Designing a minibinder against CheD

The binder covers a surface of CheD, a probable chemoreceptor glutamine deamidase from Natrialbaceae, that is formed mostly by loops, with some strand and helix. The binder has 75 residues and meets this surface chiefly through its first helix. Every structure and binding outcome here is computed rather than measured.

Target sequence: MAEPTPIQVGISEYDFSTDGRPLVTNGVGSCVVVVLVDDKASVSGMLHFMLPESRQTGNRDHDAKFADTGIEEMIAAFEAHGGRLTRAWAKLAGGASMFDFDGFDVPIGEQNVEAARDILAAQDVPLRATDVGGNEGRQVTFEPSSGDLLVKTADGGVRRL

Starting binder: DEREEIEEFKENMLTDQVYELLYDHDIDLDVDIIIEYDPDDGVFSINDDDDIFEAKSLEEAAKKVYEFFKERRNQ

Structure prediction before any mutation:
């Protein structure tokens, strides 16, 4: 059988697979990818967020740019697709530090990872695997059929978690 | 297609860097910046209303973006 076309998830977006199609997102630098899965309901979500906290930038309910608003929106949509958060698990990838141009107090990639960890922990969602940090961009694919997260780095390396 | 994948990867990497810089410097995130990568020429272009600057590598592009926004913050 021909492979089904992956669902493309853009930067500052989220989407869901309910039919076994893989989800893929590209160009993950200091951004973080969150995968949220309910195996029993066959609902898999992927979010590609850029920044840790929405701050006082205006209350934009559909802004998946930030960890706090983006994960909240993804969870609501996950439940709208029939996922139950009490059965869910997550995986993370991303949070690289690509360049140092003025000595950030705490690199944004690290802040993004910690924001995602804190939010998922507050929701009692277990984090099964991570591929975070480092200094390379990533392409991330989630396969609902296996539950595996595939991470390709710029050097051609491939990790499966 | 492979060409579109490379284009998107490069554009997203630079977009990520731009927003990181804006965030770190407390600059308004509601900016009208268009980021494009031409895989045929190997050139990034960053457009705002008044200016276009180009770079031939991600690192060069990131440095130009950083210096551009750093200068605006100081003004």
């Amino acid at each position: 059988m021909a492979e089904p076309t992956p669902i493309q998830v853009g930067i500052s977006e989220y989407d869901f697979s309910t039919d076994g199609r893989p989800l893929v997102t590209n160009g993950v630098g200091s951004c973080v990818v969150v995968v949220l899965v309910d195996d029993k309901a066959s609902v898999s979500g992927m979010l590609h967020f850029m920044l840790p906290e929405s701050r006082q930038t205006g209350n934009r309910d559909h802004d998946a740019k930030f960890a706090d608003t983006g994960i909240e929106e993804m969870i609501a949509a996950f439940e709208a697709h029939g996922g139950r958060l009490t059965r869910a698990w997550a995986k993370l990838a991303g949070g690289a530090s690509m360049f140092d141009f003025d000595g950030f107090d705490v690199p944004i990639g690290e802040q993004n990872v910690e924001a995602a960890r804190d939010i998922l922990a507050a929701q009692d969602v277990p984090l099964r695997a991570t591929d975070v940090g480092g200094n390379e961009g990533r392409q991330v694919t989630f396969e609902p059929s296996s539950g595996d997260l595939l991470v390709k780095t710029a050097d051609g390396g491939v990790r499966r978690l | 297609d492979e060409r579109e994948e490379i284009e998107e990867f490069k554009e997203n990497m630079l977009t990520d860097q731009v927003y990181e810089l804006l965030y770190d410097h407390d600059i308004d995130l509601d900016v009208d910046i268009i980021i494009e990568y031409d895989p045929d020429d190997g050139v990034f272009s960053i457009n705002d209303d008044d200016d276009i600057f180009e770079a031939k590598s991600l690192e060069e592009a990131a440095k130009k973006v950083y210096e551009f926004f750093k200068e605006r913050r100081n003004q």

Each mutant is compared with the parent sequence, meaning the best design so far. Swaps always name binder residues.

Q: What does N12H/E20R do in helix 1?

A: Predicted affinity decreases sharply. In the parent, N12 hydrogen-bonds to the backbone of target N26, and E20 to target S30. The mutant has no reliable pose, so neither the bulkier histidine nor the charge reversal can be singled out.

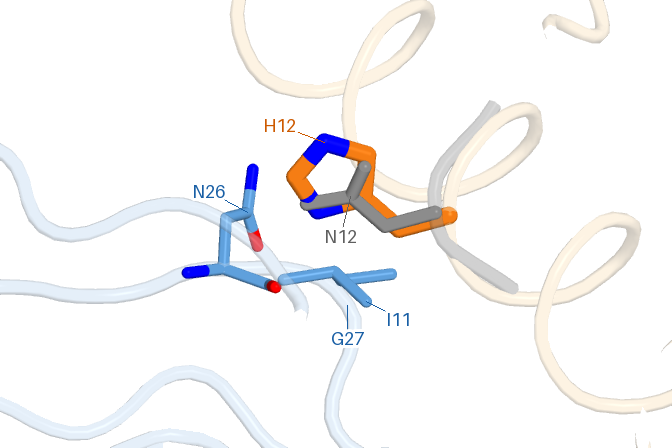
N12H near target I11, N26 and G27, with the old side chain gray, the new one orange and target residues blue. In every panel, a dashed line is a polar contact in that particular model; the text follows the consensus of the predictions, so the two can differ.

Q: How does E8R/D24Q/L29V fare?

A: Its rank is essentially unchanged, so the parent stays. R8 loses packing on target N26, while Q24 adds target I108 and loop residue V29 gains a backbone hydrogen bond to target K65. Gains and losses may cancel.

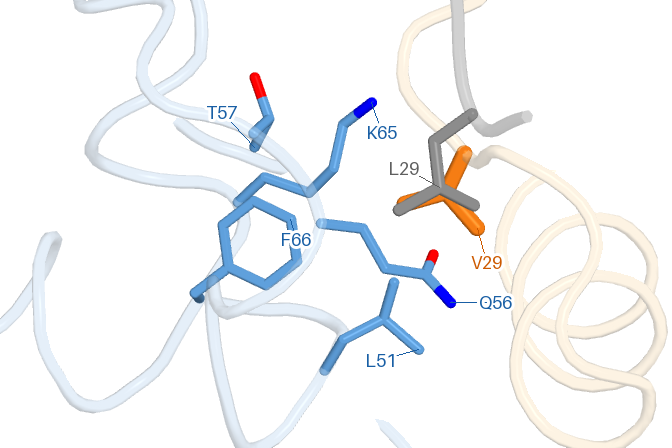
L29V near target L51, K65 and F66.

Q: What follows from D16Q/Y23Q?

A: The mutant ranks far lower and cannot be placed with confidence. D16 normally hydrogen-bonds to the backbone of target G29, S30 and C31, a good match for a carboxylate. Y23 lies against target L51, P52, R55 and I108. Glutamine offers neither the charge nor the ring.

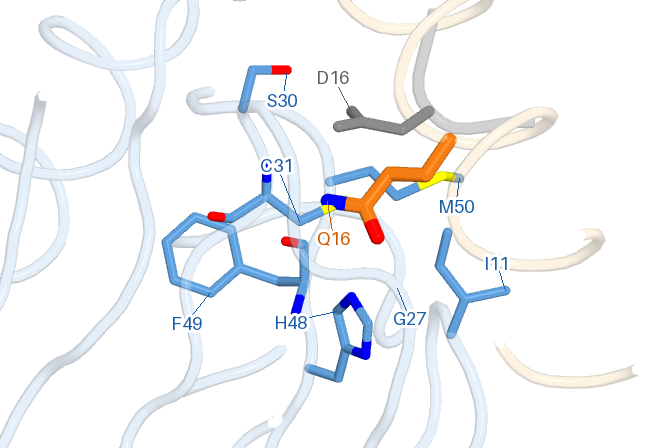
D16Q laid onto the parent's pose, near target S30, C31 and H48.

Q: What about M13Q/Y23D/Y66V?

A: It underperforms badly in silico, with no dependable pose. The parent's M13 covers target G27, G29, M98 and G137, whereas Y66 only grazes the target. Making both M13 and Y23 polar probably costs hydrophobic packing.

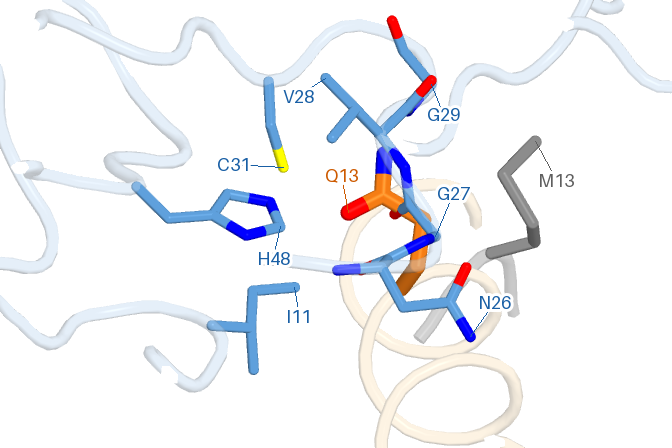
M13Q laid onto the parent's pose, near target G27, V28 and G29.

Q: How does Y19P/K63Y compare?

A: Predicted affinity decreases steeply, and the pose is uncertain. Y19 rests on target M50 in the parent, while K63 in helix 2 just brushes target F101. Proline is the likelier cause because it disrupts a helix's backbone hydrogen bonding.

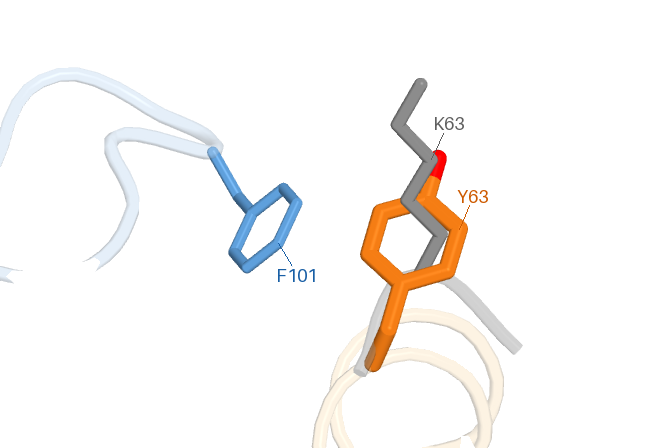
K63Y laid onto the parent's pose, near target F101.

Q: What happens with N12V/M13S/D24F?

A: It ranks much lower, and no convincing complex emerges. Valine cannot make N12's side-chain hydrogen bond, and serine is probably too short to fill M13's space. The effect of phenylalanine, replacing an aspartate that lies on target F104, is unresolved.

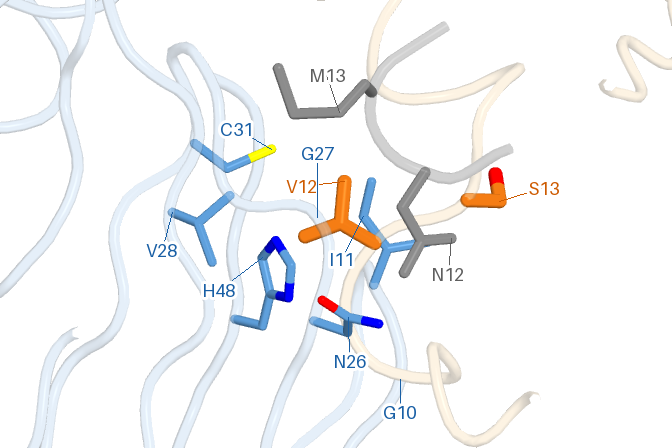
M13S/N12V laid onto the parent's pose, near target I11, N26 and G27.

Q: Where does F9K/L58I rank?

A: It ranks lower. F9 spreads over target N26, G27, G137 and R138, but K9 keeps only N26. Glycines leave backbone exposed, which probably suits a flat ring better than a charged chain. In helix 2, I58 also loses hold of target F99.

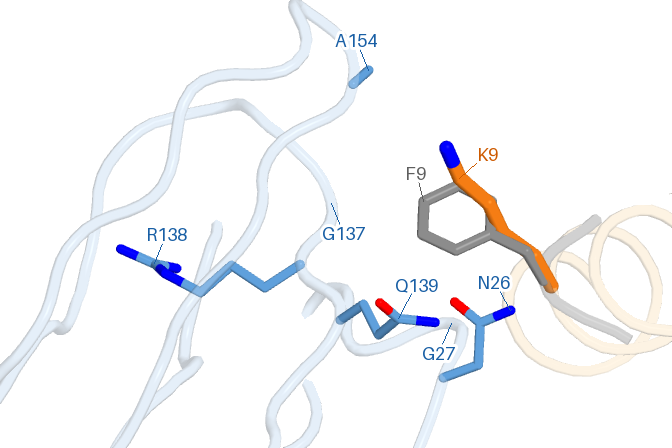
F9K near target N26, G27, G137 and R138.

Q: What is the effect of E8K/Y23T?

A: Predicted affinity decreases. K8 hardly reaches target N26. T23 only skims target L51 and I108, giving up tyrosine's packing and hydrogen bonds with target R55. Threonine seems too small for this site.

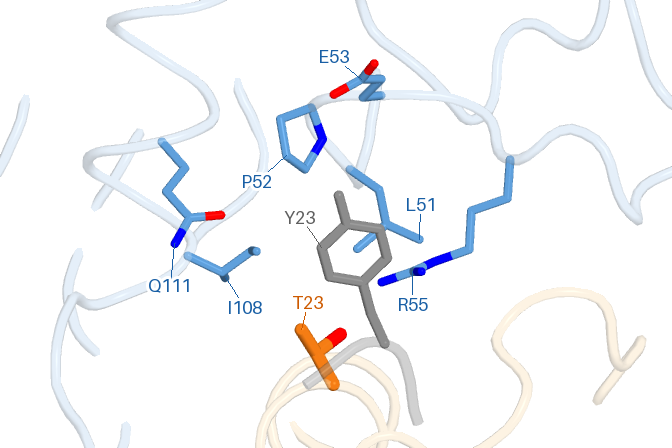
Y23T near target L51, P52, R55 and I108.

Q: How does Q17F/K63M perform?

A: It roughly ties in silico and is not kept. F17 extends from target F99 to F101 and F104, and M63 settles on F101, though binder E59 loses F99. The extra packing brings no evident benefit, and the contacts do not show why.

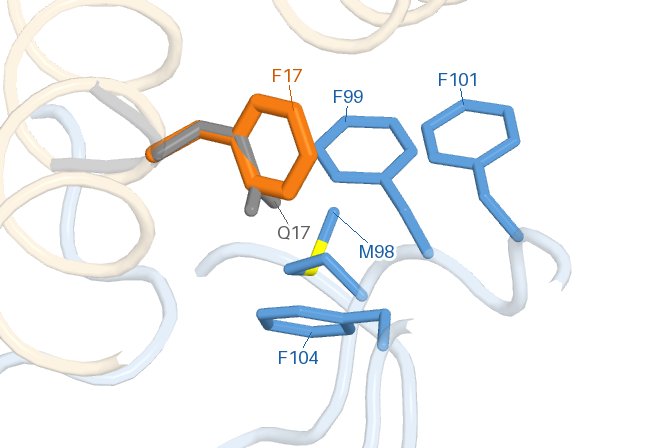
Q17F near target F99, F101 and F104.

Q: What comes of N12L/E20P/K70P?

A: The mutant underperforms severely in silico and has no trustworthy pose. Leucine removes the amide that N12 presents to target N26, and each helix receives a proline. Although K70 has no steady target contact, replacing it could still disturb the fold.

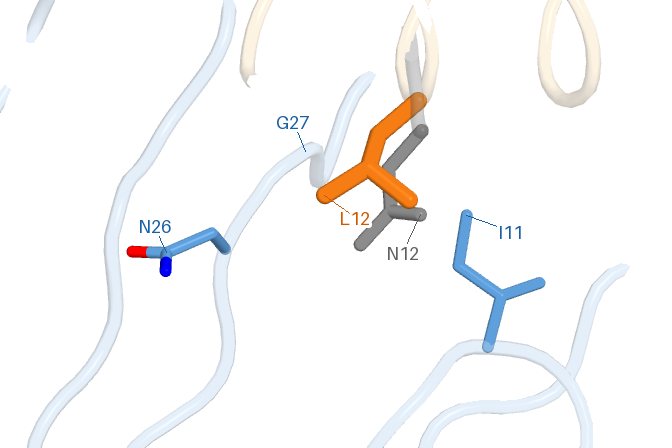
N12L near target I11, N26 and G27.

Q: And F9M/D16Y/L21K?

A: Predicted affinity decreases greatly, leaving the pose unresolved. F9 loses its ring, and L21, at the edge of target F104, becomes charged. Tyrosine may also be too bulky for D16's place against the target's G29–C31 loop.

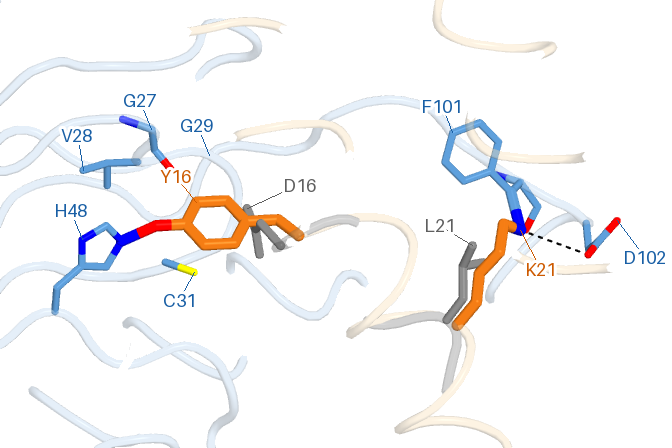
D16Y/L21K laid onto the parent's pose, near target G29, C31 and F101.

Q: What does E8M/Y19T/E20Y change?

A: It ranks lower. M8 still meets target N26, and T19 touches target M50 and L51. Y20 trades a hydrogen bond to target S30 for one to the V106 backbone. These contacts do not explain the drop, though threonine's weak helix preference might contribute.

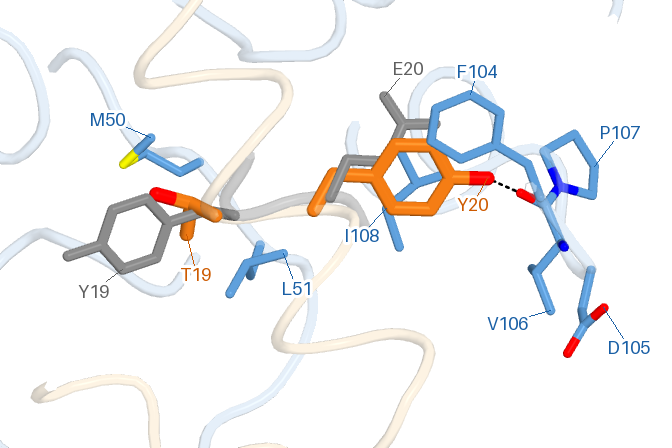
E20Y/Y19T near target M50, L51, V106 and I108.

Q: What is the result of Q17L/D24Q?

A: Predicted affinity increases, and this mutant becomes the parent. L17 gives target F99 a nonpolar partner. Longer, uncharged Q24 keeps target F104, adds I108 and hydrogen-bonds to the V106 backbone. Both changes plausibly suit this hydrophobic patch, although D24Q also appeared in an earlier tie.

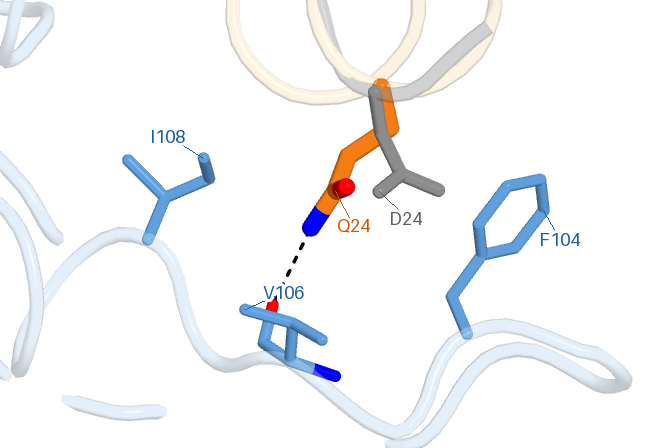
D24Q near target F104, V106 and I108.

Q: How does E5Y/E20A/L58I do?

A: It outperforms the parent in silico, and all three swaps carry forward. Y5 packs against target N26 and Q139. A20 keeps target I108 while giving up the hydrogen bond to S30, so that bond appears dispensable. I58 slips off target F99, and binder K63 gains a salt bridge to target D102. Alanine may help by favoring the helix and removing charge beside a hydrophobic residue.

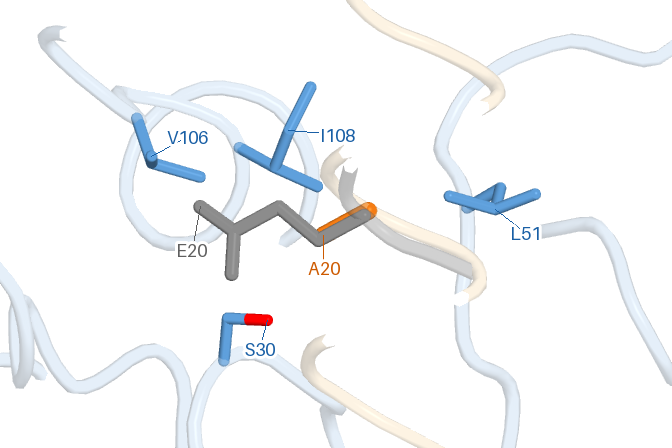
E20A near target S30, L51 and I108.

Q: What happens with F9E/A20G/E59R?

A: Predicted affinity decreases. E9 barely reaches target N26 and G27, and G20 loosens the contact with target I108. In helix 2, R59 leaves target F99 for F101 and the D100 backbone. That apparently cannot offset the lost ring and a helix-weakening glycine.

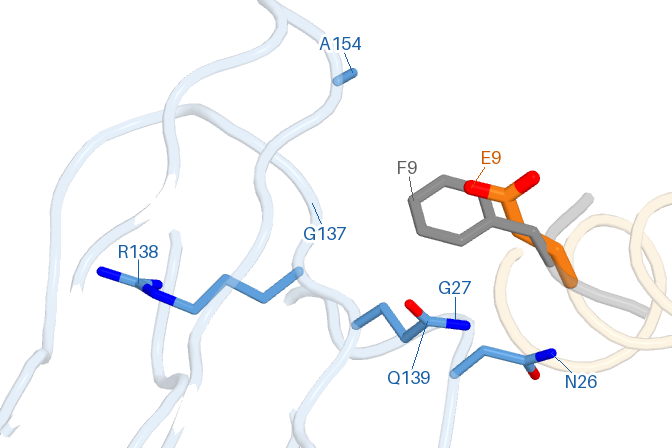
F9E near target N26, G27 and G137.

Q: How does D16E/L21D/D30E compare?

A: It underperforms in silico. E16 keeps the hydrogen bonds to the target's G29–C31 backbone but loses the packing and additional bond with S30, suggesting that length matters. D21 shifts from target F101 to F104, placing charge beside a ring. Binder position 30 makes no steady target contact either way.

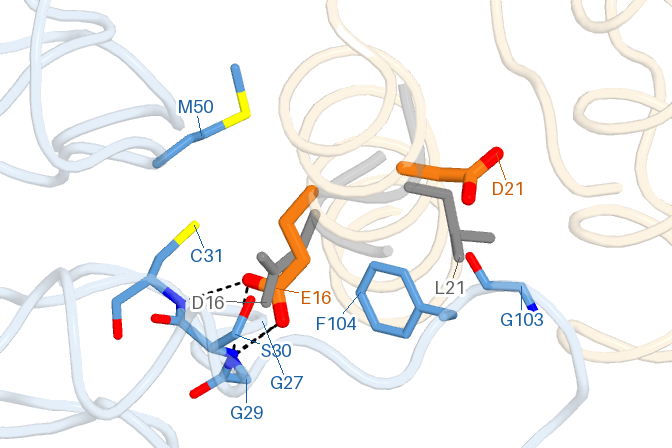
D16E/L21D near target G29, S30, C31 and F104.

Q: What about F9W/Y19F/L29V?

A: It ranks higher and becomes the parent. W9 retains target N26, G27 and G137 and adds R138, Q139 and A154. F19 keeps target M50 without a hydroxyl. V29 retains target F66, adds L51 and makes a backbone hydrogen bond to K65. Tryptophan's broader face is a plausible cause, but no mutant isolates it.

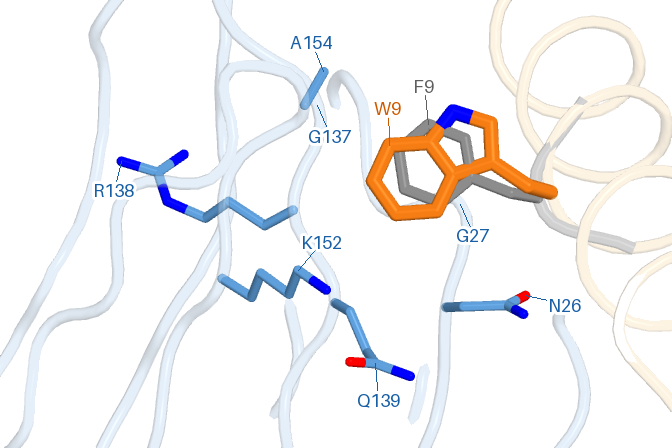
F9W near target G27, G137, R138, Q139 and A154.

Q: What does V18I/A61I do?

A: The mutant ranks lower. Neither position, one in each helix, steadily touches the target before or after. The larger side chains may crowd the binder's own core, but interface contacts offer no explanation.

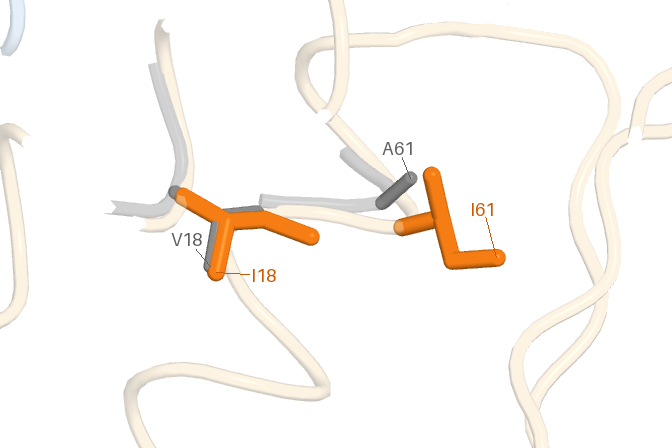
V18I/A61I, with no target residue close enough to be drawn.

The best design overall carries E5Y/F9W/Q17L/Y19F/E20A/D24Q/L29V/L58I. It ranks far higher than the start, and its interface is predicted with confidence.

Final binder: DEREYIEEWKENMLTDLVFALLYQHDIDVDVDIIIEYDPDDGVFSINDDDDIFEAKSIEEAAKKVYEFFKERRNQ

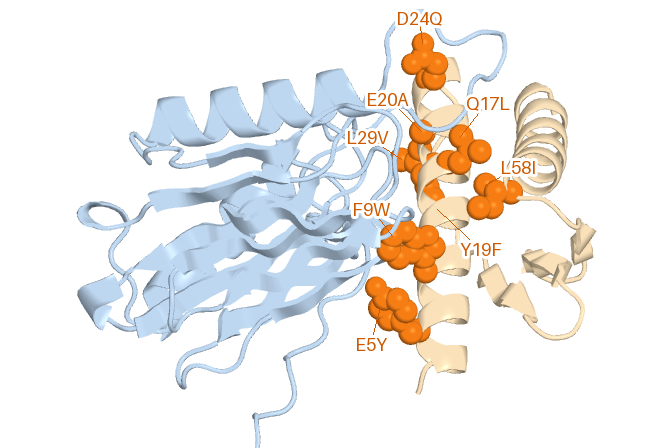
The final complex, with the target pale blue, the binder pale orange and side chains that differ from the start as orange spheres.

The predictions favor an interface carried by binder helix 1, though swaps were always tested in groups, so individual preferences are inferences. Aromatic rings at positions 5 and 9 cover the target's strands around N26 and Q139. Binder N12 and D16 supply short polar side chains for target N26 and the G29–C31 loop, with hydrophobic M13 between them.

Further along, the models favor binder L17 and L21 against target F99, F101 and F104, a ring at 19 over target M50, alanine at 20 and neutral glutamine at 24. Binder Y23 spans target L51, P52, R55 and I108, while binder D26 keeps a salt bridge to R55 and binder V29 meets target F66.

The predictions argue against charge at binder positions 9 and 21, replacing N12 or D16, polar substitutes for M13, losing the ring at 23, proline or glycine within the helices, and extra bulk at 18 and 61 together.